# Nanobody changes against a VapC family toxin

An aspartate on a target helix marks this binding site, with nonpolar side chains on one side and a glutamate next door. The target was a type II toxin-antitoxin system VapC family toxin from the Terrabacteria group, possibly just one domain of it.

Target sequence: MKIVLDTNVLSELMKPQGSQTVKSWVAAQPRENLFTTSINQAEILGGIAIMPEGKRSKALQELAQAMFTEDFAGQILVFDSDSANCFAQITSDRRKKGKPIA

Starting nanobody: QVKLEESGGGSVQAGGSLRLSCAASGHYDYIYSMGWFRQVPGKEREGVARIGLIIGRIWYADSVRDRFTISQDNAKNTVYLQMNSLKLEDTAIYYCTLRVVTEEGDEGMYRVWGQGTQVTVSS

A model of the two together, with the target as the first chain:
Amino acid sequence: MKIVLDTNVLSELMKPQGSQTVKSWVAAQPRENLFTTSINQAEILGGIAIMPEGKRSKALQELAQAMFTEDFAGQILVFDSDSANCFAQITSDRRKKGKPIA
Amino acid sequence: QVKLEESGGGSVQAGGSLRLSCAASGHYDYIYSMGWFRQVPGKEREGVARIGLIIGRIWYADSVRDRFTISQDNAKNTVYLQMNSLKLEDTAIYYCTLRVVTEEGDEGMYRVWGQGTQVTVSS
């Protein structure tokens, strides 16, 4: 059975002080059943892209890249890579212009 | 900075068991993964076992699958390698390793190595 981890769960897993309940639940699942999506990937990367440049954003970028290429290798469900890239660009542009995302 | 202290190595007869431990200490922000490599003199280090802390992914080299078990303390500062049914070819220096994330320094994520502990399997 495939379990899709959404952006909120991924964010908790990336935090040193993230929810231990979430982390323990994920760790108890068969790894072959744990998936995420290219949309969730875009949301994580987009959130990092709008952070101020610095050591914090660099560390998160490297963590996110490792998570998607290693932990979820072959387990990222593709919904529309062009839409994922577009979402990340739109989110970054709106933050720079001060416009909310609709 | 992070320091790794390995223990549990030594000599054992073929078919026997050993349990390696690796305790992390010092200053670190977040541990991405923990694992074990080994090196036979004159050869390159090879991965033995790894556990990722994001989704709990465990990996084993084919040569040790079903004989070795990696695990971690619930406090997540210690990793273990239970080595059963040891063979002569398991003789090597075993290195504990972590991949850590830090808000300090230039790289963001980097690997830390232990000093190595000798495992010798004899007939």
């Amino acid at each position: 059975m495939k379990i899709v981890l959404d952006t909120n769960v991924l964010s908790e897993l990336m935090k040193p002080q993230g929810s231990q309940t979430v982390k323990s639940w994920v760790a108890a699942q068969p790894r072959e059943n744990l998936f995420t999506t290219s949309i969730n990937q875009a949301e994580i990367l987009g959130g990092i892209a709008i952070m101020p440049e610095g050591k914090r954003s660099k560390a998160l970028q490297e963590l996110a890249q490792a998570m998607f290429t290693e932990d979820f290798a072959g387990q990222i469900l593709v919904f529309d890579s062009d839409s994922a890239n577009c979402f990340a660009q739109i989110t970054s542009d709106r933050r720079k212009k001060g416009k909310p995302i609709a | 900075q992070v320091k790794l202290e390995e223990s549990g190595g030594g000599s054992v007869q073929a078919g026997g068991s050993l349990r390696l431990s690796c305790a992390a200490s010092g200053h670190y922000d977040y541990i991405y993964s923990m694992g074990w490599f080994r090196q036979v003199p004159g050869k390159e280090r090879e991965g033995v076992a790894r556990i990722g802390l994001i989704i709990g992914r465990i990996w084993y080299a084919d040569s040790v699958r079903d004989r070795f078990t990696i695990s971690q303390d619930n406090a997540k500062n210690t990793v273990y390698l239970q080595m059963n049914s040891l063979k002569l070819e398991d003789t090597a220096i075993y290195y504990c390793t972590l991949r850590v994330v830090t808000e300090e320094g230039d790289e963001g994520m980097y690997r830390v190595w232990g000093q190595g502990t000798q495992v010798t399997v004899s007939s």

All structures and binding outcomes here were computed, and none was measured. Numbering runs sequentially along each chain, without an antibody scheme. A script chose the changes, all in the nanobody, and each candidate was compared with its parent, the best design up to that point.

## 1. Y32K and R99K

In CDR1, Y32 lay against target L63, A66 and the aspartate, D71, hydrogen bonding to D71 and the A66 backbone. In CDR3, R99 formed a salt bridge with target E70. With lysine at both positions, the candidate scored far below the parent. No reliable complex emerged, which suggested that positive charge alone could not replace these side chains.

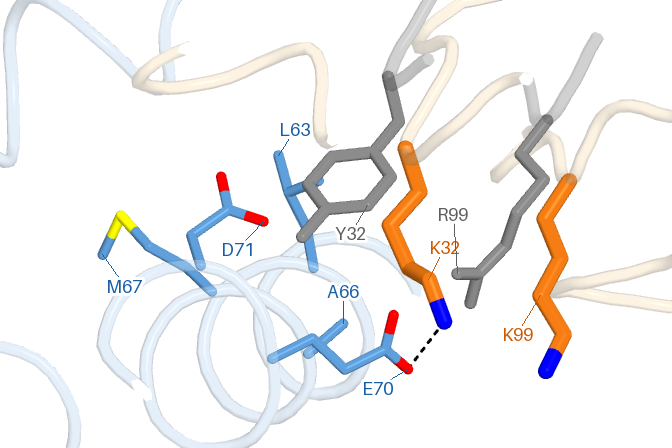
Y32K and R99K near target A66, E70 and D71, with old side chains gray, new ones orange and target residues blue. The close-ups each come from a single predicted structure, whose polar contacts are dashed; a bond that most other predictions lack is treated as absent in the text.

## 2. E103Y and D106W

Both changes put rings in place of CDR3 acids: E103 had a salt bridge with target R56, and the D106 backbone bonded to target K58. Predicted affinity was lower. Y103 contacted target R56, A59 and L60, while W106 only grazed K55. The added packing apparently did not repay the lost polar bonds.

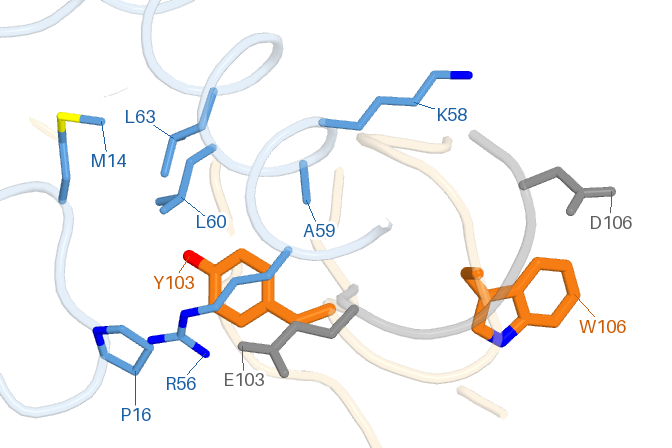
E103Y and D106W beside target R56, K58, A59 and L60.

## 3. I54Y, R57H and E103Q

In CDR2, I54 rested on target L13, M67 and D71, while R57 touched R31 and D71 and bonded to the E70 backbone. E103 paired with target R56. Replacing all three was predicted to weaken binding greatly. The placement became uncertain, leaving crowding by tyrosine and the loss of charged groups as possible causes.

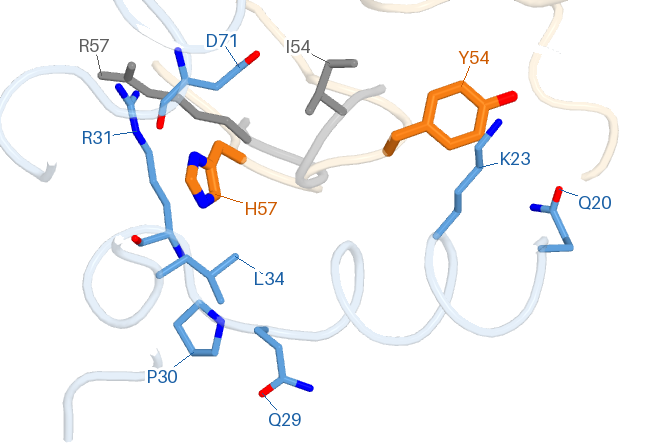
R57H and I54Y with target K23, R31, L34 and D71.

## 4. Y30M, G108T and M109F

Y30 bonded to the target L13 backbone and touched K15, P16 and L63. G108 hardly reached target A59 and E62, while M109 contacted E62, L63 and A66, with a backbone bond to E62. The candidate scored above the parent and replaced it.

M30 settled against target M14 and L63, and F109 against E62 and A66. T108 met target K55 and A59 and hydrogen bonded to E62. A backbone bond from G105 to target K55 appeared as the one from D106 to K58 vanished. Threonine plausibly filled space that glycine had left empty, though no change was tested alone.

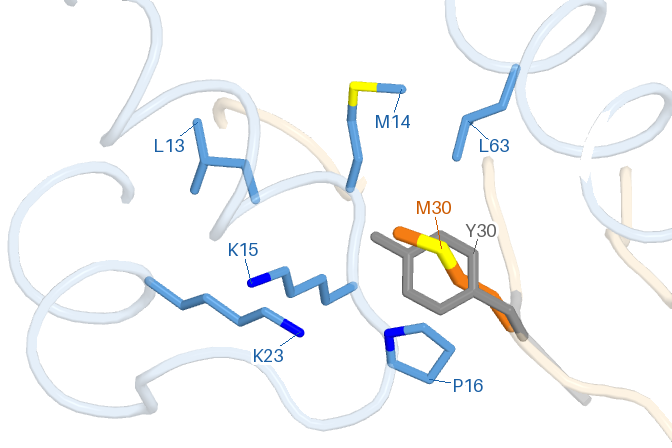
Y30M among target L13, M14, K15, P16 and L63.

## 5. R57K and F109N

R57 now bonded to the backbones of target E70, D71 and A73, and F109 covered E62 and A66. Predicted affinity fell with this pair. K57 kept only the A73 bond and added one to target Q75, while N109 held E62 but left A66. Y32 also lost its hydrogen bonds. New backbone bonds from I54 and I55 to target D71 seemingly could not compensate.

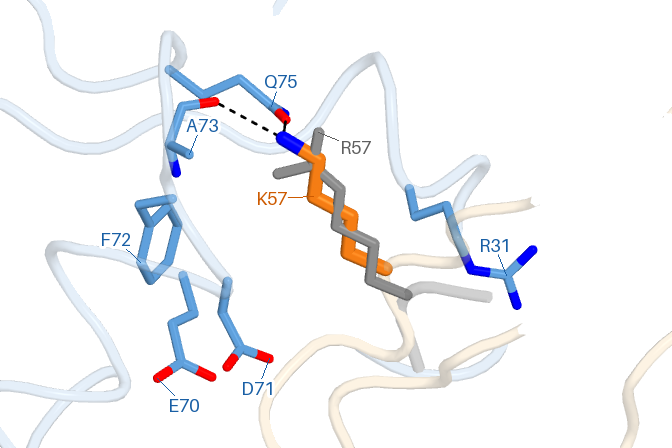
R57K near target E70, D71, A73 and Q75.

## 6. M30R, I55V and T108P

M30 touched target M14 and L63, I55 nestled among V26, L34, D71 and F72, and T108 bonded to E62. The candidate scored far below the parent and had no dependable pose. A charge against nonpolar residues, a shorter side chain or a loop stiffened by proline could each have contributed.

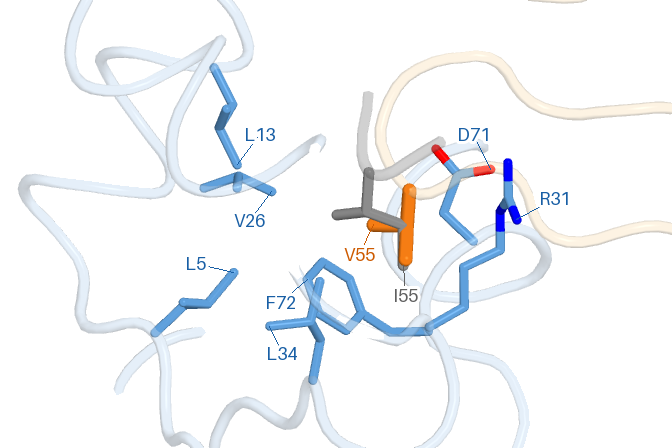
I55V among target V26, L34, D71 and F72.

## 7. G52A, I54L and G105A

G52 skimmed target D71, I54 contacted L13, M67 and D71, and the G105 backbone bonded to K55. These conservative changes were predicted to weaken binding sharply. A52 reached target D71 and L54 bonded to it through the backbone, but L54 left L13 and A105 lost the K55 bond. Y32 also slipped off target M67, hinting at a fit sensitive to small differences in shape.

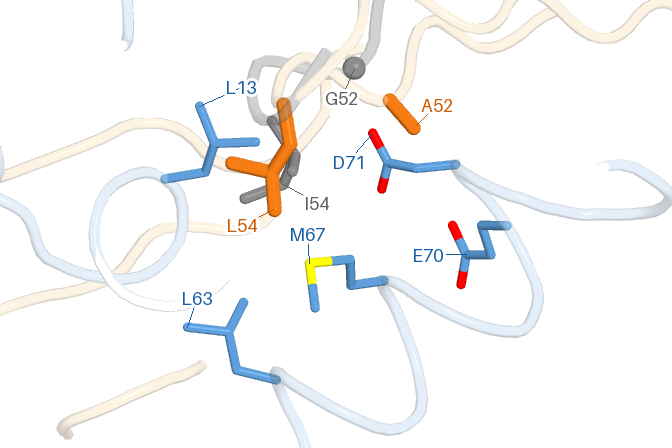
I54L and G52A near target L13, M67 and D71.

## 8. Y32R and D106S

In this parent, Y32 spanned target L63, A66, M67 and D71, while D106 only brushed K55 and K58. Predicted affinity was much lower. R32 formed salt bridges with target E70 and D71 but lost M67, and S106 added little. T108 also lost its bond to target E62. Matching the charge seemed a poor trade for tyrosine's fit.

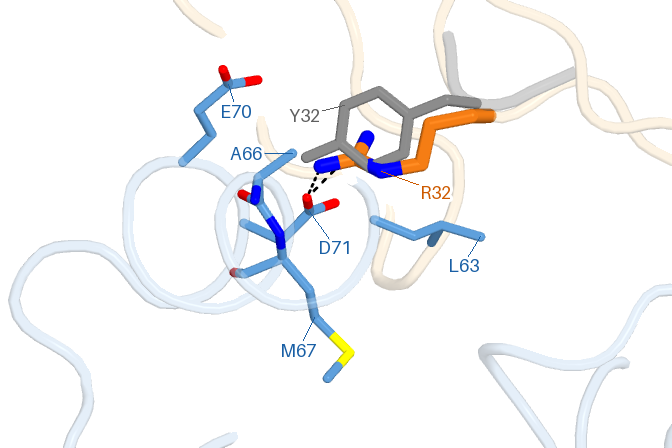
Y32R with target L63, A66, M67, E70 and D71.

## 9. M30L and F109M

M30 lay on target M14 and L63, and F109 on E62 and A66. The candidate scored below the parent. L30 exchanged target M14 for P16, M109 kept both partners and added a backbone bond to E62, and T108 lost K55. These modest shifts did not clearly explain the decline.

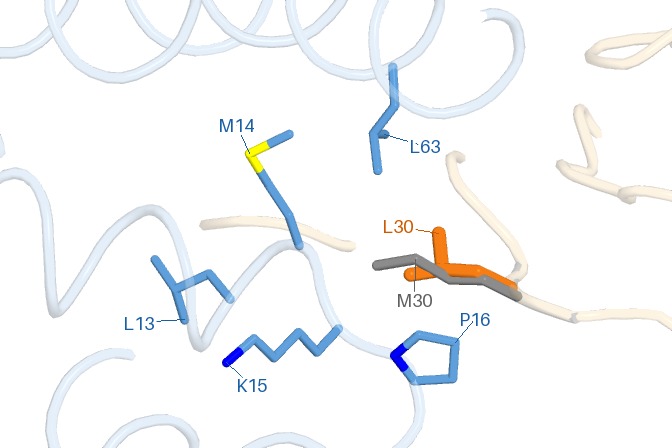
M30L beside target M14, P16 and L63.

## 10. D29M, Y32H and F109N

D29 sat at the edge of target P16, Y32 bonded to A66, M67 and D71, and F109 touched E62 and A66. The changes were predicted to weaken binding. M29 found target L60, but H32 kept only its packing on L63 and A66. N109 bonded to target E62 while T108 stopped doing so. Histidine was probably too short to reproduce tyrosine's bonds.

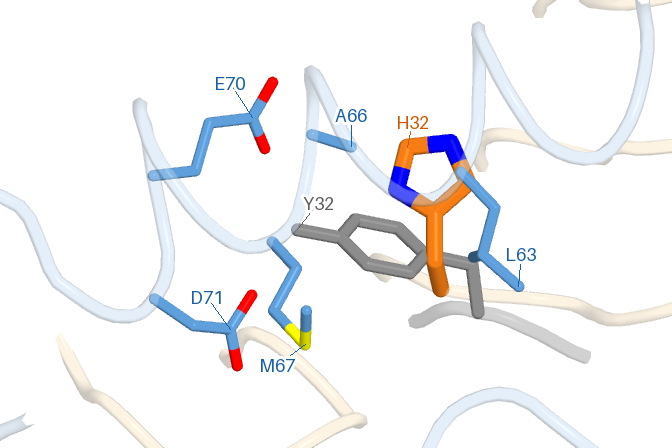
Y32H near target L63, A66, M67 and D71.

## 11. G56L and E103T

G56 in CDR2 scarcely met target R31, and E103 leaned on target R56. Predicted affinity was higher, and this candidate became the parent. L56 packed against target A27 and R31, with a backbone bond to R31, while T103 moved to K55. Leucine likely extended the nonpolar contact begun by I54 and I55, although its share could not be separated from threonine's.

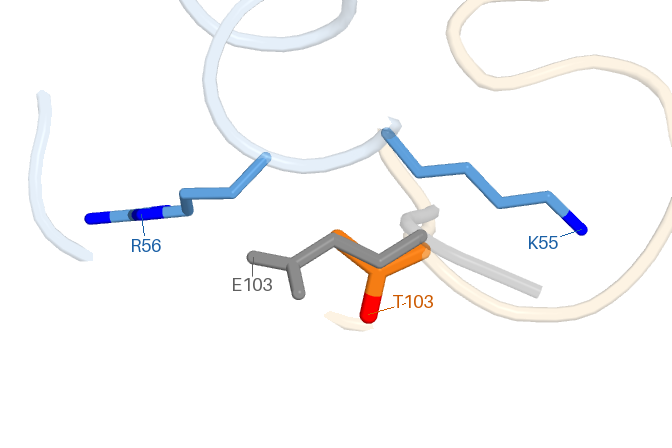
E103T beside target K55 and R56.

## 12. Y32F, R57G and G105V

Y32 hydrogen bonded to target A66, M67 and D71, R57 to D71, A73 and Q75, and G105 to K55. The candidate scored far below the parent, and its position on the target was unresolved. Removing both a hydroxyl and a guanidinium group plausibly undid the bonding around target D71, though valine may also have strained CDR3.

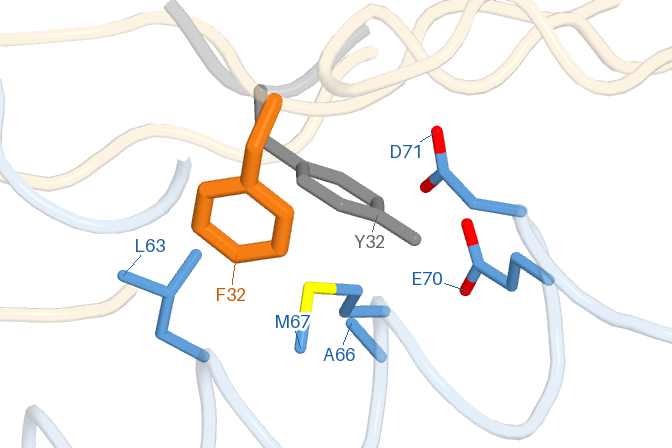
Y32F with target A66, M67, E70 and D71.

## 13. G52K, I54R and L56Q

G52 lay just within reach of target D71, I54 touched L13, M67 and D71, and L56 covered A27 and R31. Predicted affinity dropped steeply. K52 gained salt bridges with target E70 and D71, but Q56 kept only A27. R54 bonded to the target L13 backbone and came near K23, while R57 approached R31. Repulsion between these positive charges, along with lost packing, probably outweighed the gains.

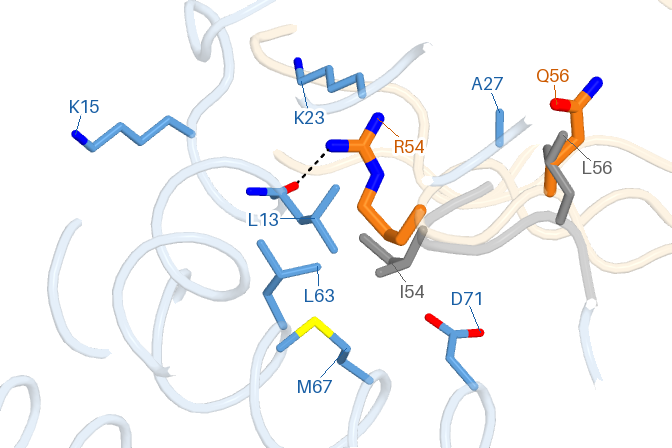
I54R and L56Q near target L13, K23, A27 and M67.

## 14. Y32S and R57L

Y32 and R57 both contacted and hydrogen bonded to target D71. Their replacement was predicted to weaken binding severely, and no trustworthy pose was found. Serine presumably lacked tyrosine's reach, and leucine's side chain could donate no hydrogen bonds.

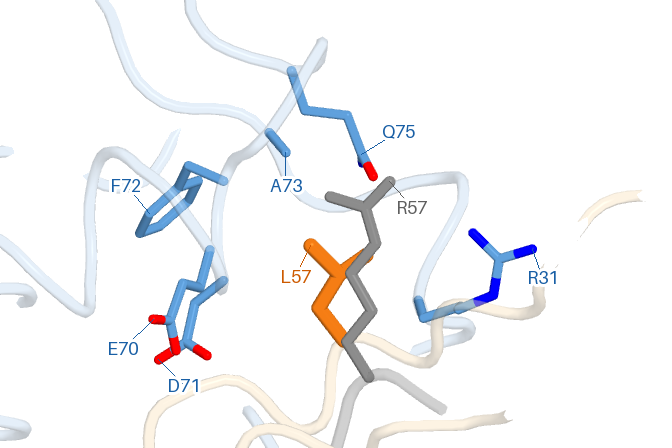
R57L with target D71, A73 and Q75.

## 15. Y32L, I55M and T102D

Y32 stretched from target L63 to D71, I55 sat among V26, L34, D71 and F72, and T102 barely met A59. The candidate scored far below the parent. With no credible complex to inspect, the cause stayed open, though losing tyrosine's ring and hydroxyl was a likely contributor.

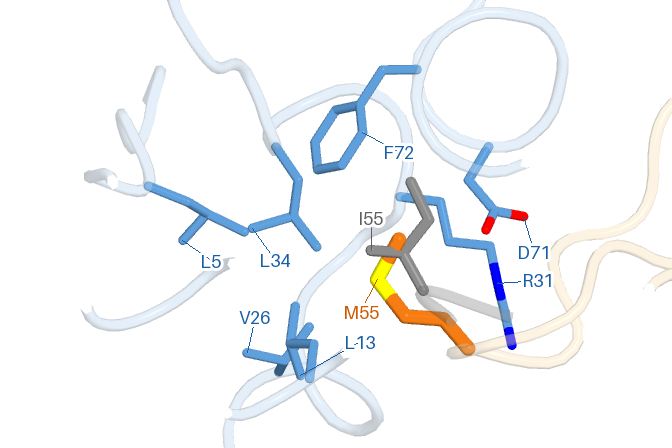
I55M among target V26, L34, D71 and F72.

## 16. Y32R, I54D and L56I

Y32 and I54 shared target M67 and D71, while L56 rested on A27 and R31. Predicted affinity was far lower, and the model could not place the nanobody with confidence. D54 may have been especially costly, putting an acid where isoleucine had met nonpolar residues and target D71.

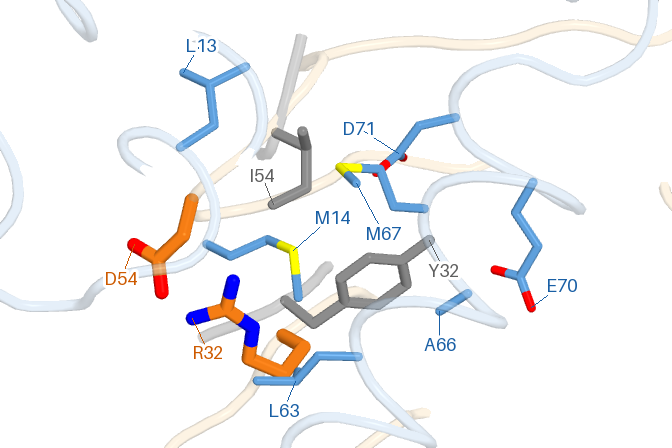
Y32R and I54D near target L13, M67, E70 and D71.

## 17. I55V and F109S

I55 contacted target V26, L34, D71 and F72, and F109 lay over E62 and A66. Shrinking both was predicted to weaken binding greatly. V55 gained a backbone bond to target D71 but no longer reached L34, and S109 lost A66. Y32 also lost its packing on target M67 and its bond to A66, suggesting that the smaller side chains let the interface shift.

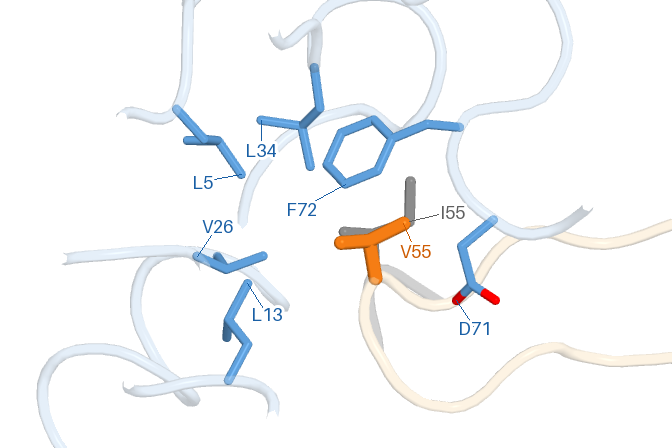
I55V beside target L5, V26, L34 and F72.

## 18. I58V, G105N and T108L

I58 had no consistent target contact, G105 bonded to target K55, and T108 touched K55 and A59 and bonded to E62. The candidate scored below the parent. V58 merely brushed target R31, N105 had no stable partner, and L108 kept only A59. T103 lost target K55 too, so a looser CDR3 was the likely reason.

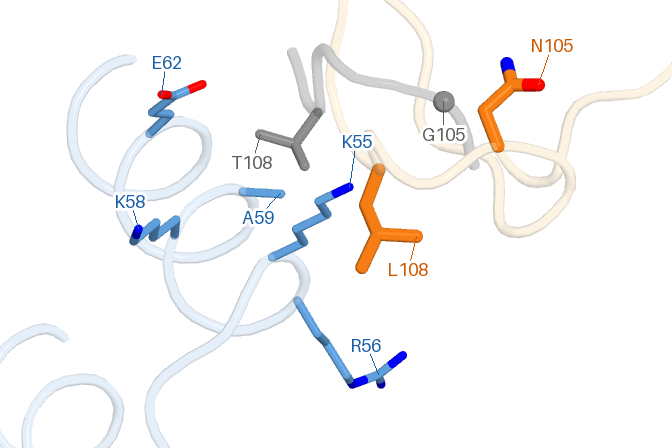
T108L and G105N near target K55, A59 and E62.

## The best design and what the target wants

Candidate 11 was the best overall, carrying Y30M, G56L, E103T, G108T and M109F. It scored far above the starting nanobody, and its interface was predicted with confidence.

Final sequence: QVKLEESGGGSVQAGGSLRLSCAASGHYDMIYSMGWFRQVPGKEREGVARIGLIILRIWYADSVRDRFTISQDNAKNTVYLQMNSLKLEDTAIYYCTLRVVTTEGDETFYRVWGQGTQVTVSS

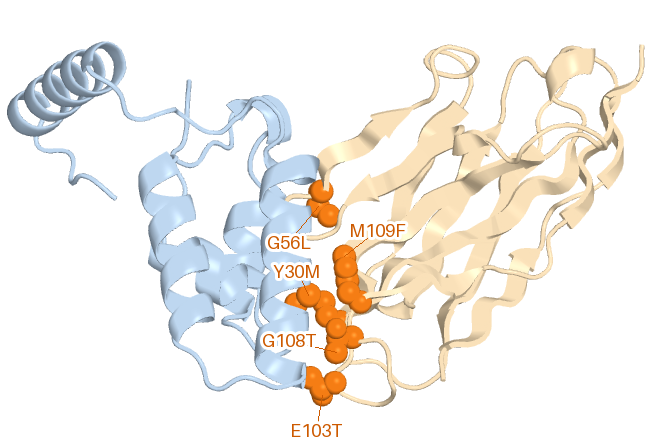
The final complex, with the target pale blue, the nanobody pale orange and side chains that differ from the start as orange spheres.

Changes always came in groups, so preferences at single positions are inferences. Around target D71, the predictions favored Y32, whose ring and hydroxyl combined packing with hydrogen bonding, and R57, which bonded to Q75 and the nearby backbone. R99 supplied a salt bridge to target E70.

They also favored nonpolar side chains of particular shapes: I54 against target L13 and M67, I55 against V26, L34 and F72, L56 against A27 and R31, and M30 against M14, K15 and P16. In CDR3, they favored T103 and G105 beside target K55, a small hydrogen bond donor such as T108 for E62, and a ring such as F109 over E62 and A66.

The predictions argued against replacing Y32 or R57, putting charge at binder position 54, shrinking I55 or F109, and enlarging G52 or G105. Candidates that added salt bridges to target E70 and D71 while giving up packing scored far below their parents.